Engineer: The target is the FecR N-terminal domain-containing protein from Stenotrophomonas.

Target sequence: MPATAHQQAEFRFARESLARLWRSDMRQAERWARYDLIREHLVRQWPAQATRIDCMMLDWVSALRHPAPPAEATDTVRADPDCAK

Starting nanobody, numbered sequentially: QVQLQESGGGLVQAGGSLRLSCAASGTTSSILSYGWYRQAPGKEREFVATIFSNGIIDYADSVKGRFTISRDNAKNTVYLQMNSLKPEDTAVYYCAVRPRTAAGARYWGQGTQVTVSS

Here is the predicted structure of the unmutated complex.
Amino acid sequence: MPATAHQQAEFRFARESLARLWRSDMRQAERWARYDLIREHLVRQWPAQATRIDCMMLDWVSALRHPAPPAEATDTVRADPDCAK
Amino acid sequence: QVQLQESGGGLVQAGGSLRLSCAASGTTSSILSYGWYRQAPGKEREFVATIFSNGIIDYADSVKGRFTISRDNAKNTVYLQMNSLKPEDTAVYYCAVRPRTAAGARYWGQGTQVTVSS
Repeated sequence: MPATAHQQAEFRFARESLARLWRSDMRQAERWARYDLIREHLVRQWPAQATRIDCMMLDWVSALRHPAPPAEATDTVRADPDCAK
Repeated sequence: QVQLQESGGGLVQAGGSLRLSCAASGTTSSILSYGWYRQAPGKEREFVATIFSNGIIDYADSVKGRFTISRDNAKNTVYLQMNSLKPEDTAVYYCAVRPRTAAGARYWGQGTQVTVSS
């Protein structure tokens, strides 16, 4: 398989896994512990992309925590500058 | 290479307050996340609070409403304000820091004891 197709599949699986974590009734400590496991799985495969992976995962979690955009979520200036697109 | 210095622990009566601090040094990178964890004797280390560079703040259910995490990015320092303390909050409290390095490693402090007497 091309490396790009493999990474796309892994990122899609990670996003779906995070969505299941945040839809469940589990304790927040369990969600963040499982978040860390998913992060380590991705970073171990692409260690040079650790910042990209962290930015994507935090964006996904932010959207899952606030599915309707609050007013503060529309502030583009307060985004993490290392993650700005 | 990152060094963490925790402070602010101690003995306090139930209902009291403490403020923990943790200063990170030894990195030129910005900090992706700060966290507070705790470990009581005979138990696993458990999550207490986290604050991320993008503004995400979250807490364990057991401390929500009583504890407040905050940071000072100029000093690379994280704080935990602990109010309405209970005996079950007794534990060694650890700060954790993840700087924005290529490895993305998480660093842990040595811990500070918090003891809440009834």

Analyst: Every structure and every effect on binding discussed here is a computed prediction, not a measurement.

Engineer: What happens with I57P/A103P, in the binder's CDR2 and CDR3?

Analyst: Predicted affinity decreases, and the variant has no reliable placement on the target. Binder I57 makes a backbone hydrogen bond to target R65, while A103 has no lasting contact. Proline restricts the backbone and lacks an amide hydrogen, so either substitution could distort its loop. The starting design stays.

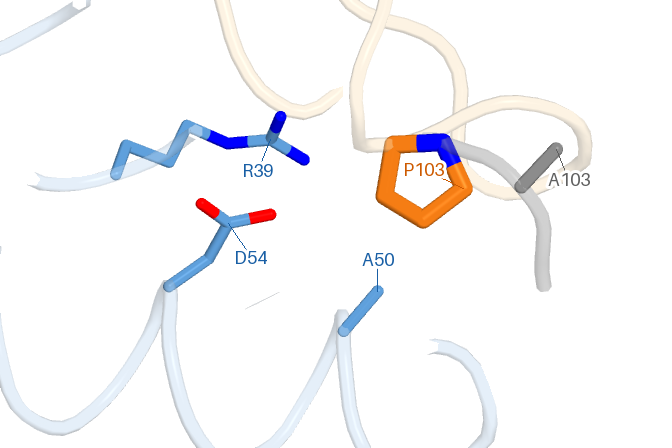
A103P, overlaid on the earlier pose near target R39, A50 and D54, with the old side chain gray, the new one orange and target residues blue. Dashes in these pictures mark polar contacts in a single prediction; the discussion ignores those that don't recur across predictions.

Engineer: How about Y59S in CDR2 with R106G in CDR3?

Analyst: The pair is less likely to bind, by the model, and its position is uncertain. Binder Y59 only grazes target Q28, but R106 forms a salt bridge with target D36. Glycine cannot supply that charge, which may be the greater cost.

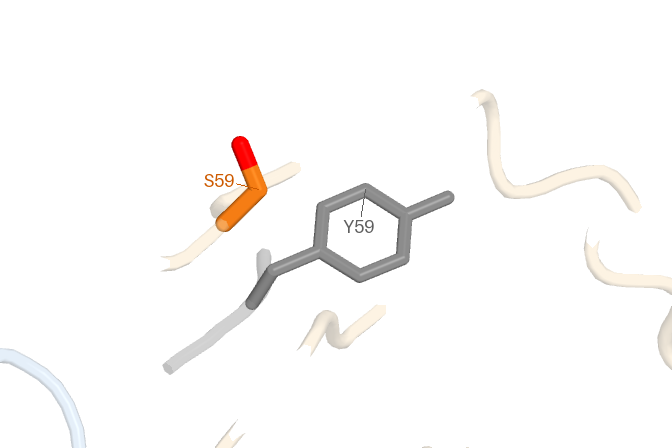
Y59S, with no target residue near enough to be drawn.

Engineer: And L32N/F52V/R106Y, a substitution in each CDR?

Analyst: Predicted affinity decreases, with no dependable pose. In the starting design, L32 rests against target D54, F52 against target W32 and L58, and R106 pairs with target D36. The variant gives up hydrophobic surface and a positive charge together, so no single cause stands out.

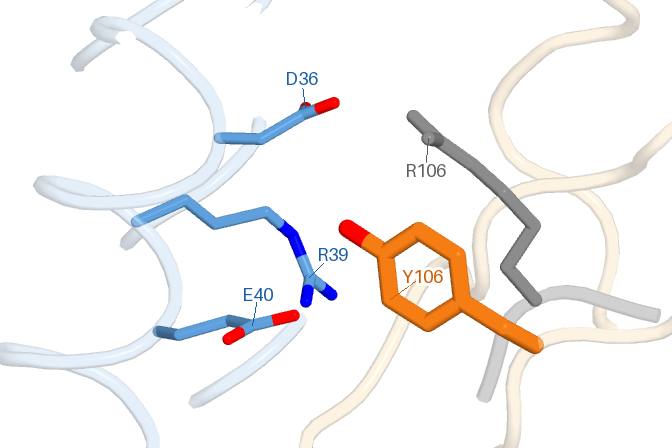
R106Y, overlaid on the earlier pose beside target D36, R39 and E40.

Engineer: What does N54I/D58Y do in CDR2?

Analyst: By the model it is less likely to bind, and no clear arrangement emerges. Binder N54 lies against target L58. Binder D58 hydrogen-bonds to target Q28 and W32 and forms a salt bridge with R65. A bulky, neutral tyrosine probably cannot reproduce that network.

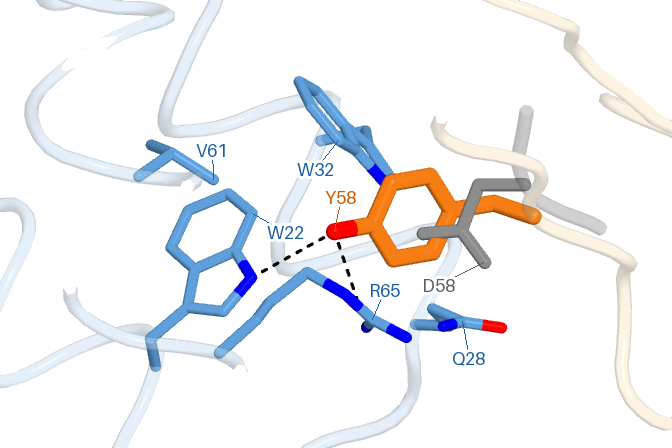
D58Y among target W22, Q28, W32, V61 and R65.

Engineer: Suppose CDR2 takes S53G/D58L instead.

Analyst: Predicted affinity decreases here too, and the docking is uncertain. Glycine removes the hydroxyl with which binder S53 bonds to target D80. Leucine is close to aspartate in size but offers target Q28, W32 and R65 no polar partner. The starting design remains the best design so far.

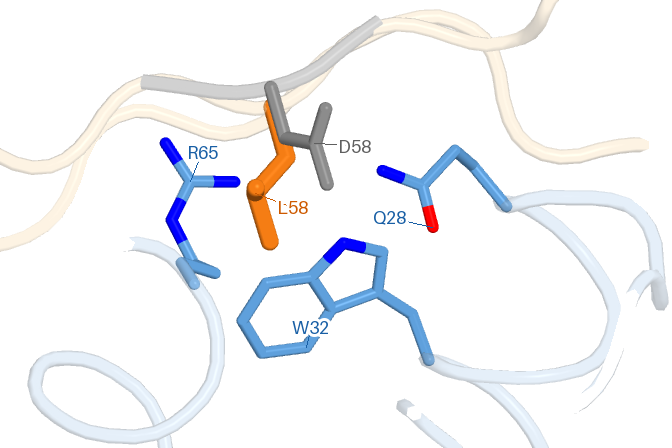
D58L, overlaid on the earlier pose near target Q28, W32 and R65.

Engineer: What about S33R in CDR1 with T101S in CDR3?

Analyst: Predicted affinity increases greatly, and both substitutions carry forward. Binder S33 has no stable contact, whereas the longer, positive R33 forms a salt bridge with D36 on a target helix. S101, like the threonine, only brushes the target.

Elsewhere in the binder, F52 gains packing against target Y35 and R98 gives up its bridge to D36. R100 loses its bridge to target D80 but reaches T51 and the backbone of D82. The new charge pair is a plausible explanation, though this step does not isolate it.

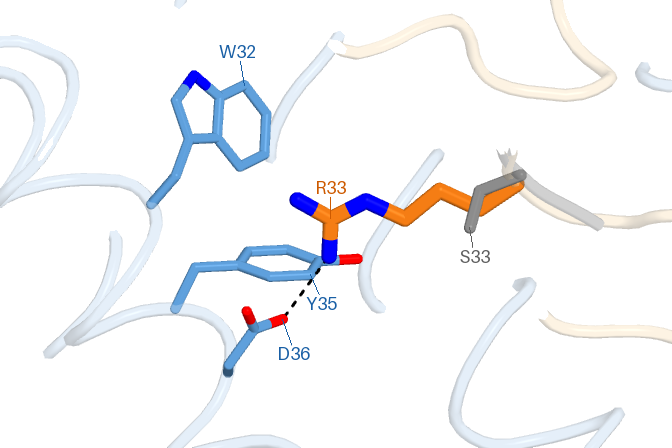
S33R beside target W32, Y35 and D36.

Engineer: Building on that, how does F52S/I57F fare in CDR2?

Analyst: It is less likely to bind, by the model, than the best design so far. The binder's F52 ring covers target W32, Y35 and L58, while serine scarcely reaches L58. F57 keeps the backbone bond to target R65, so lost hydrophobic packing seems the likelier cause, despite some new contacts nearby.

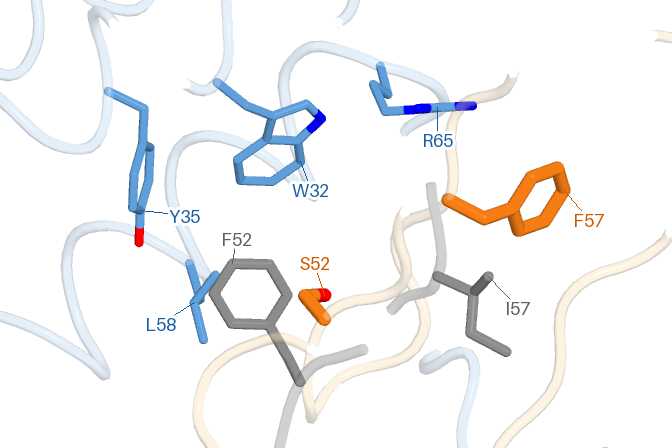
F52S/I57F with target W32, Y35, L58 and R65.

Engineer: And the more conservative F52Y/R106K?

Analyst: Predicted affinity decreases, and the binder shifts. Its Y52 still meets target W32 and L58 but no longer Y35, and K106 fails to hold the arginine's salt bridge to target D36. This suggests that a similar ring or the same charge is not enough when the geometry differs.

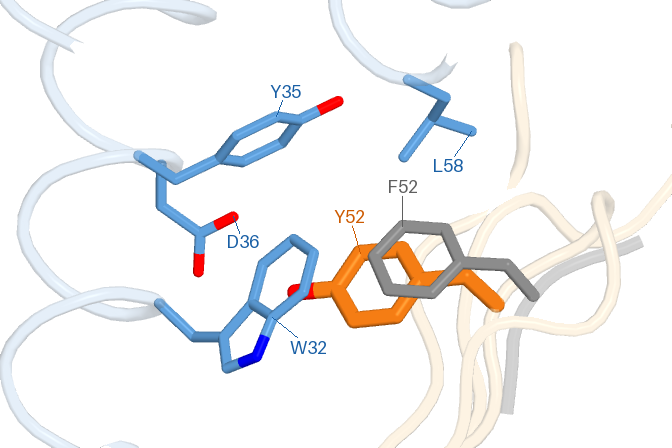
F52Y with target W32, Y35, D36 and L58.

Engineer: What comes of S53N/D58Y in CDR2?

Analyst: The variant is much less likely to bind, by the model, and lacks a trustworthy pose. It replaces both the serine bonded to target D80 and the aspartate that engages target Q28, W32 and R65. Losing that carboxylate is a recurring suspect, though always alongside another substitution.

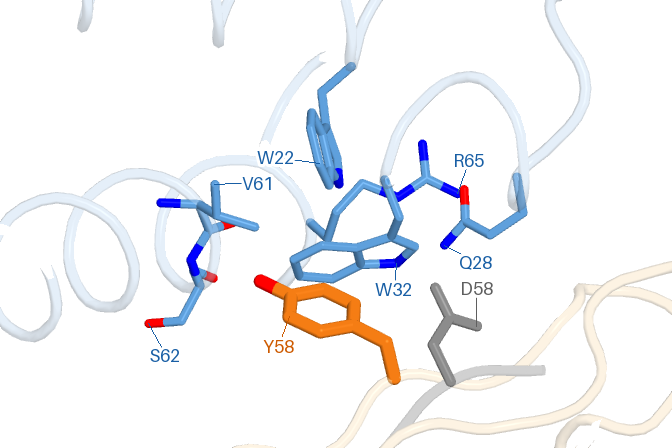
D58Y surrounded by target W22, Q28, W32, V61, S62 and R65.

Engineer: How does F52L/R106S compare?

Analyst: Predicted affinity decreases sharply, and the complex is poorly defined. Leucine is hydrophobic but lacks the flat ring that binder F52 lays against target W32, Y35 and L58. Serine cannot replace the R106 salt bridge to target D36. Either loss could matter.

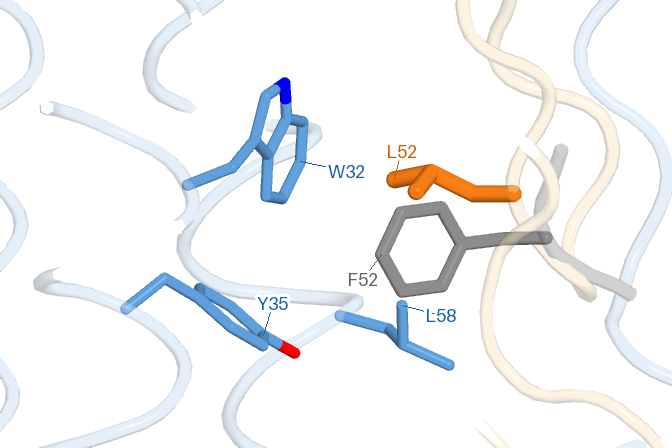
F52L near target W32, Y35 and L58.

Engineer: What about R98I/A102V, both in CDR3?

Analyst: This pair is more likely to bind, by the model, and joins the best design so far. Binder R98 bridges to target E40 but also sits close to the positive target R39. Isoleucine keeps the packing against R39 without the like charge, and that relief may outweigh the lost bridge. V102, like the alanine, only skims target P47, A48 and A50, although its contribution cannot be separated.

The binder's framework also gains hydrogen bonds, from Y37 to target D36 and from D61 to the backbone of target Q28. Binder L32 now meets target T51, while S30 lets go of target D82.

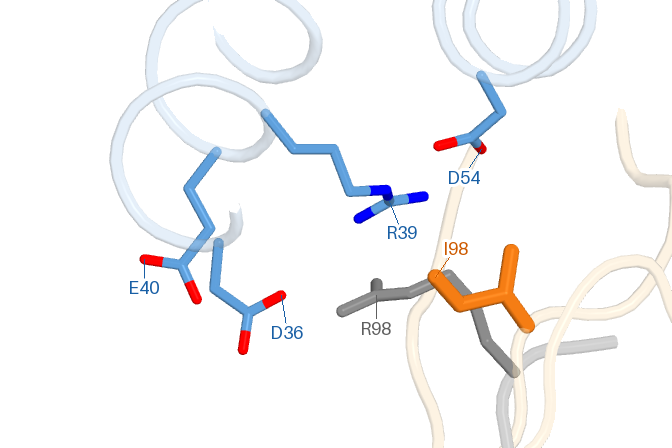
R98I among target D36, R39, E40 and D54.

Engineer: From there, what does F52E/I57W/D58M do to CDR2?

Analyst: Predicted affinity decreases steeply, with no credible placement. Glutamate puts a charge where binder F52 meets the target's hydrophobic patch, and methionine removes the charge facing target R65. Tryptophan adds bulk where the isoleucine binds R65 through its backbone. Any of these could contribute.

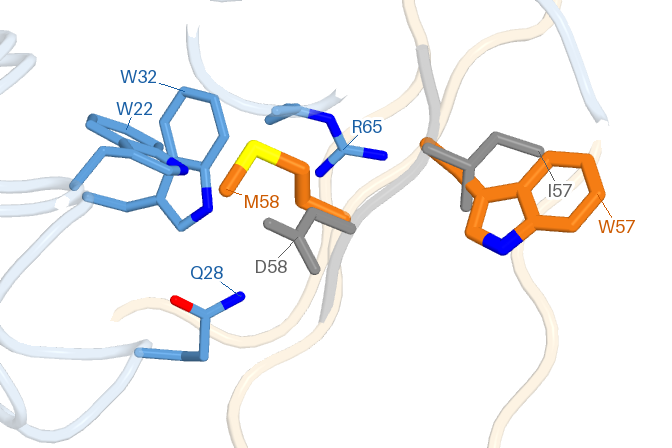
D58M and I57W, overlaid on the earlier pose near target W22, Q28, W32 and R65.

Engineer: And T28V in CDR1 with R100K in CDR3?

Analyst: By the model, that is far less likely to bind. Binder residue 28 has no steady contact in either form. R100 only brushes target T51 and C83 to K85, whereas K100 forms salt bridges with target D80 and D82. But the pose moves, breaking the hydrogen bonds from binder Y37 to target D36 and binder D58 to target Q28. The new bridges apparently do not compensate.

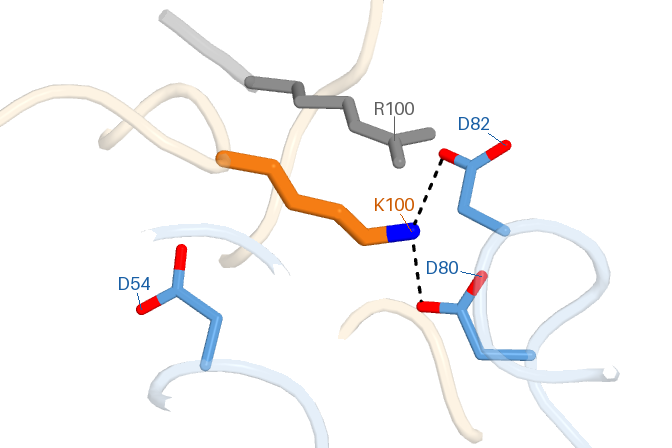
R100K near target D54, D80 and D82, with the old binder overlaid on the new pose.

Engineer: What happens with L32Q/I57L/Y59V, across CDR1 and CDR2?

Analyst: Predicted affinity decreases by a large margin. Binder L32 sits against target T51 and C83, while the polar Q32 lies against target D54. L57 keeps its backbone bond to target R65, and V59 gains one to target Q28. However, the binder repositions and loses its D58 salt bridge and the framework bonds from Y37 and D61, which probably costs more.

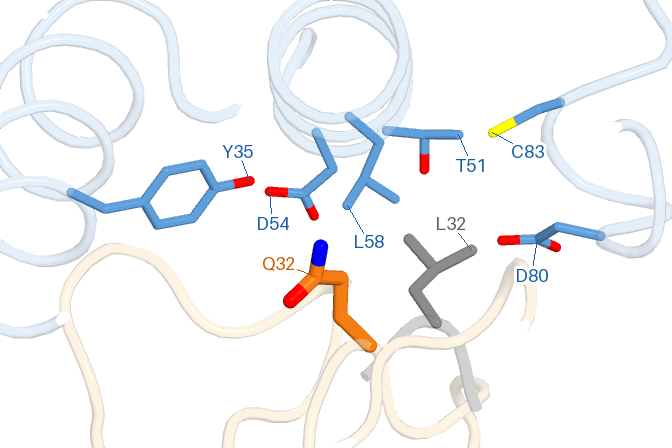
L32Q with target Y35, T51, D54, L58, D80 and C83.

Engineer: How about T28V/I57T?

Analyst: It is much less likely to bind, by the model. Binder V28 makes no lasting contact and T57 keeps the backbone bond to target R65, so the local contacts do not explain it. The pose shifts, and binder Y37 and D58 lose the same hydrogen bonds as with T28V/R100K. That casts suspicion on the shared T28V, perhaps through the shape of CDR1.

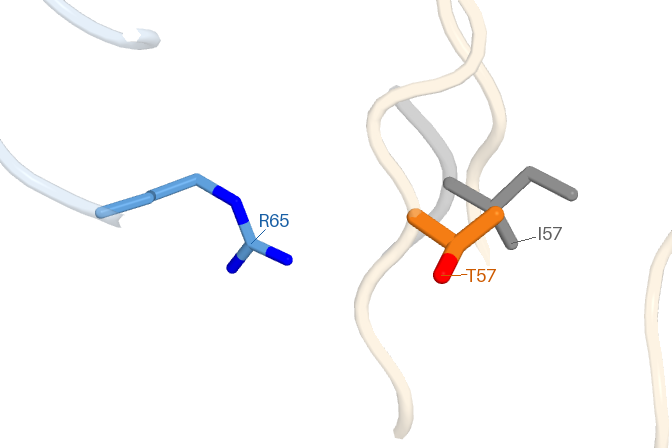
I57T beside target R65.

Engineer: What of S53T/N54D in CDR2, together with I98V in CDR3?

Analyst: Predicted affinity decreases greatly, and the placement is unreliable. Binder S53 now only grazes target L58 and D80, while N54 lies against L58 and hydrogen-bonds to target S62. Aspartate loses the amide's donor group and brings negative charge near the target's acidic tail. Valine may also offer target R39 less packing. These possibilities cannot be told apart.

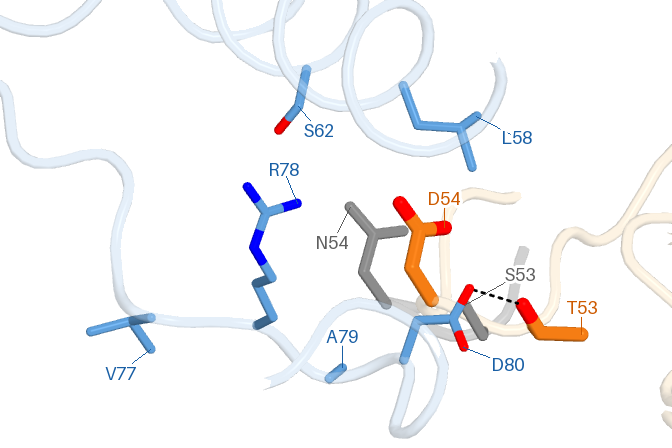
N54D and S53T near target L58, S62 and V77 to D80.

Engineer: And N54Y/I56K in CDR2?

Analyst: The model finds it far less likely to bind and cannot place it with confidence. Tyrosine may be too large where binder N54 fits against target L58 and S62. Binder I56 nestles against target L58, S62 and R65, so lysine would put a positive charge beside that arginine.

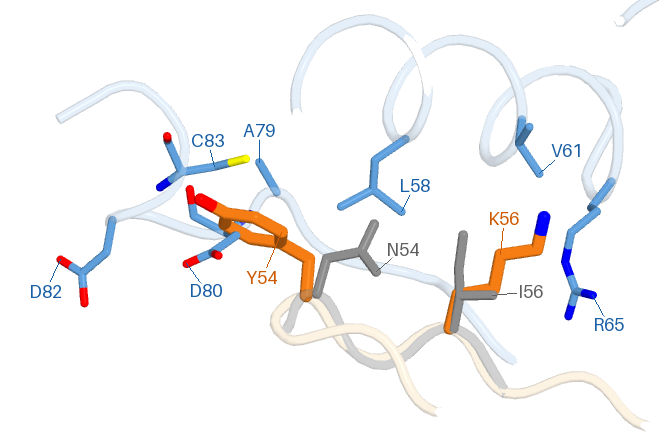
N54Y/I56K, overlaid on the earlier pose near target L58, V61, R65, D80 and D82.

Engineer: What does S53I/I57T/R100K give?

Analyst: Predicted affinity increases, and all three substitutions are kept. Binder I53 lightly touches target L58 and C83, where serine grazes L58 and D80, and T57 preserves the backbone bond to target R65. In place of the arginine's glancing contacts, K100 rests against target C83 and hydrogen-bonds to the backbone of C83 and K85. Binder L32 gains packing on target D54, and V102 a backbone bond with target A48.

I57T and R100K each fare badly alongside T28V, so their effects seem to depend on their company. None of the three substitutions can take the credit alone.

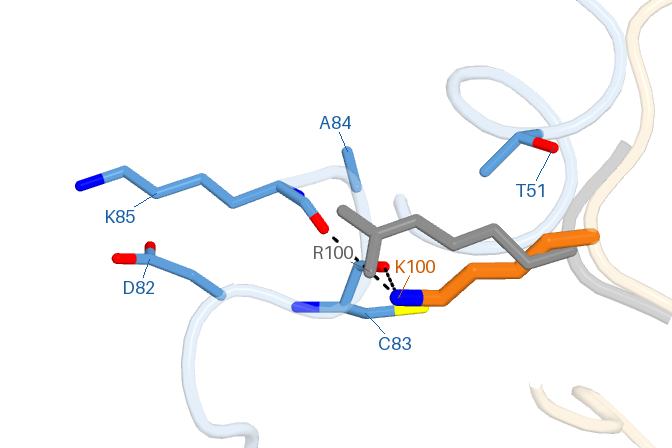
R100K with target T51, D82, C83, A84 and K85.

Engineer: Which design is best overall?

Analyst: The one carrying S33R/S53I/I57T/R98I/R100K/T101S/A102V. It is far more likely to bind than the start, by the model, and its predicted interface is confident.

Its sequence is: QVQLQESGGGLVQAGGSLRLSCAASGTTSSILRYGWYRQAPGKEREFVATIFINGITDYADSVKGRFTISRDNAKNTVYLQMNSLKPEDTAVYYCAVIPKSVAGARYWGQGTQVTVSS

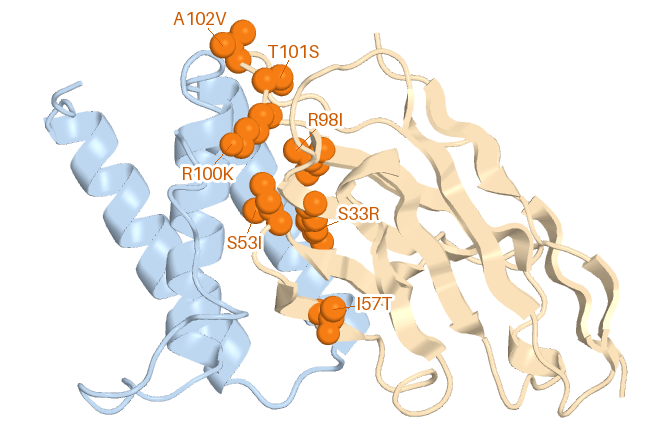
The final complex, with the target pale blue, the binder pale orange and the side chains that differ from the start as orange spheres.

Engineer: So what does this target want from a binder?

Analyst: The predictions favor phenylalanine at binder position 52, against target W32, Y35 and L58, with framework F47 also covering W32. They favor aspartate at 58 for target Q28, W32 and R65, and arginines at 33 and 106, supported by Y37, around target D36. Beside target R39, they prefer a neutral isoleucine at 98.

Around that core, the favored binder keeps L32 against target T51 and D54, and N54 and I56 by target S62. Its K100 reaches the backbone of the target's tail, and position 57 binds target R65 through its own backbone, with isoleucine or threonine.

The predictions disfavor variants that replace binder F52, D58 or R106, add the prolines, put charge at 54 or 56, or include T28V. Since substitutions always come in groups, these are patterns rather than isolated effects. New contacts appear to help most when the existing hydrogen bonds and pose survive.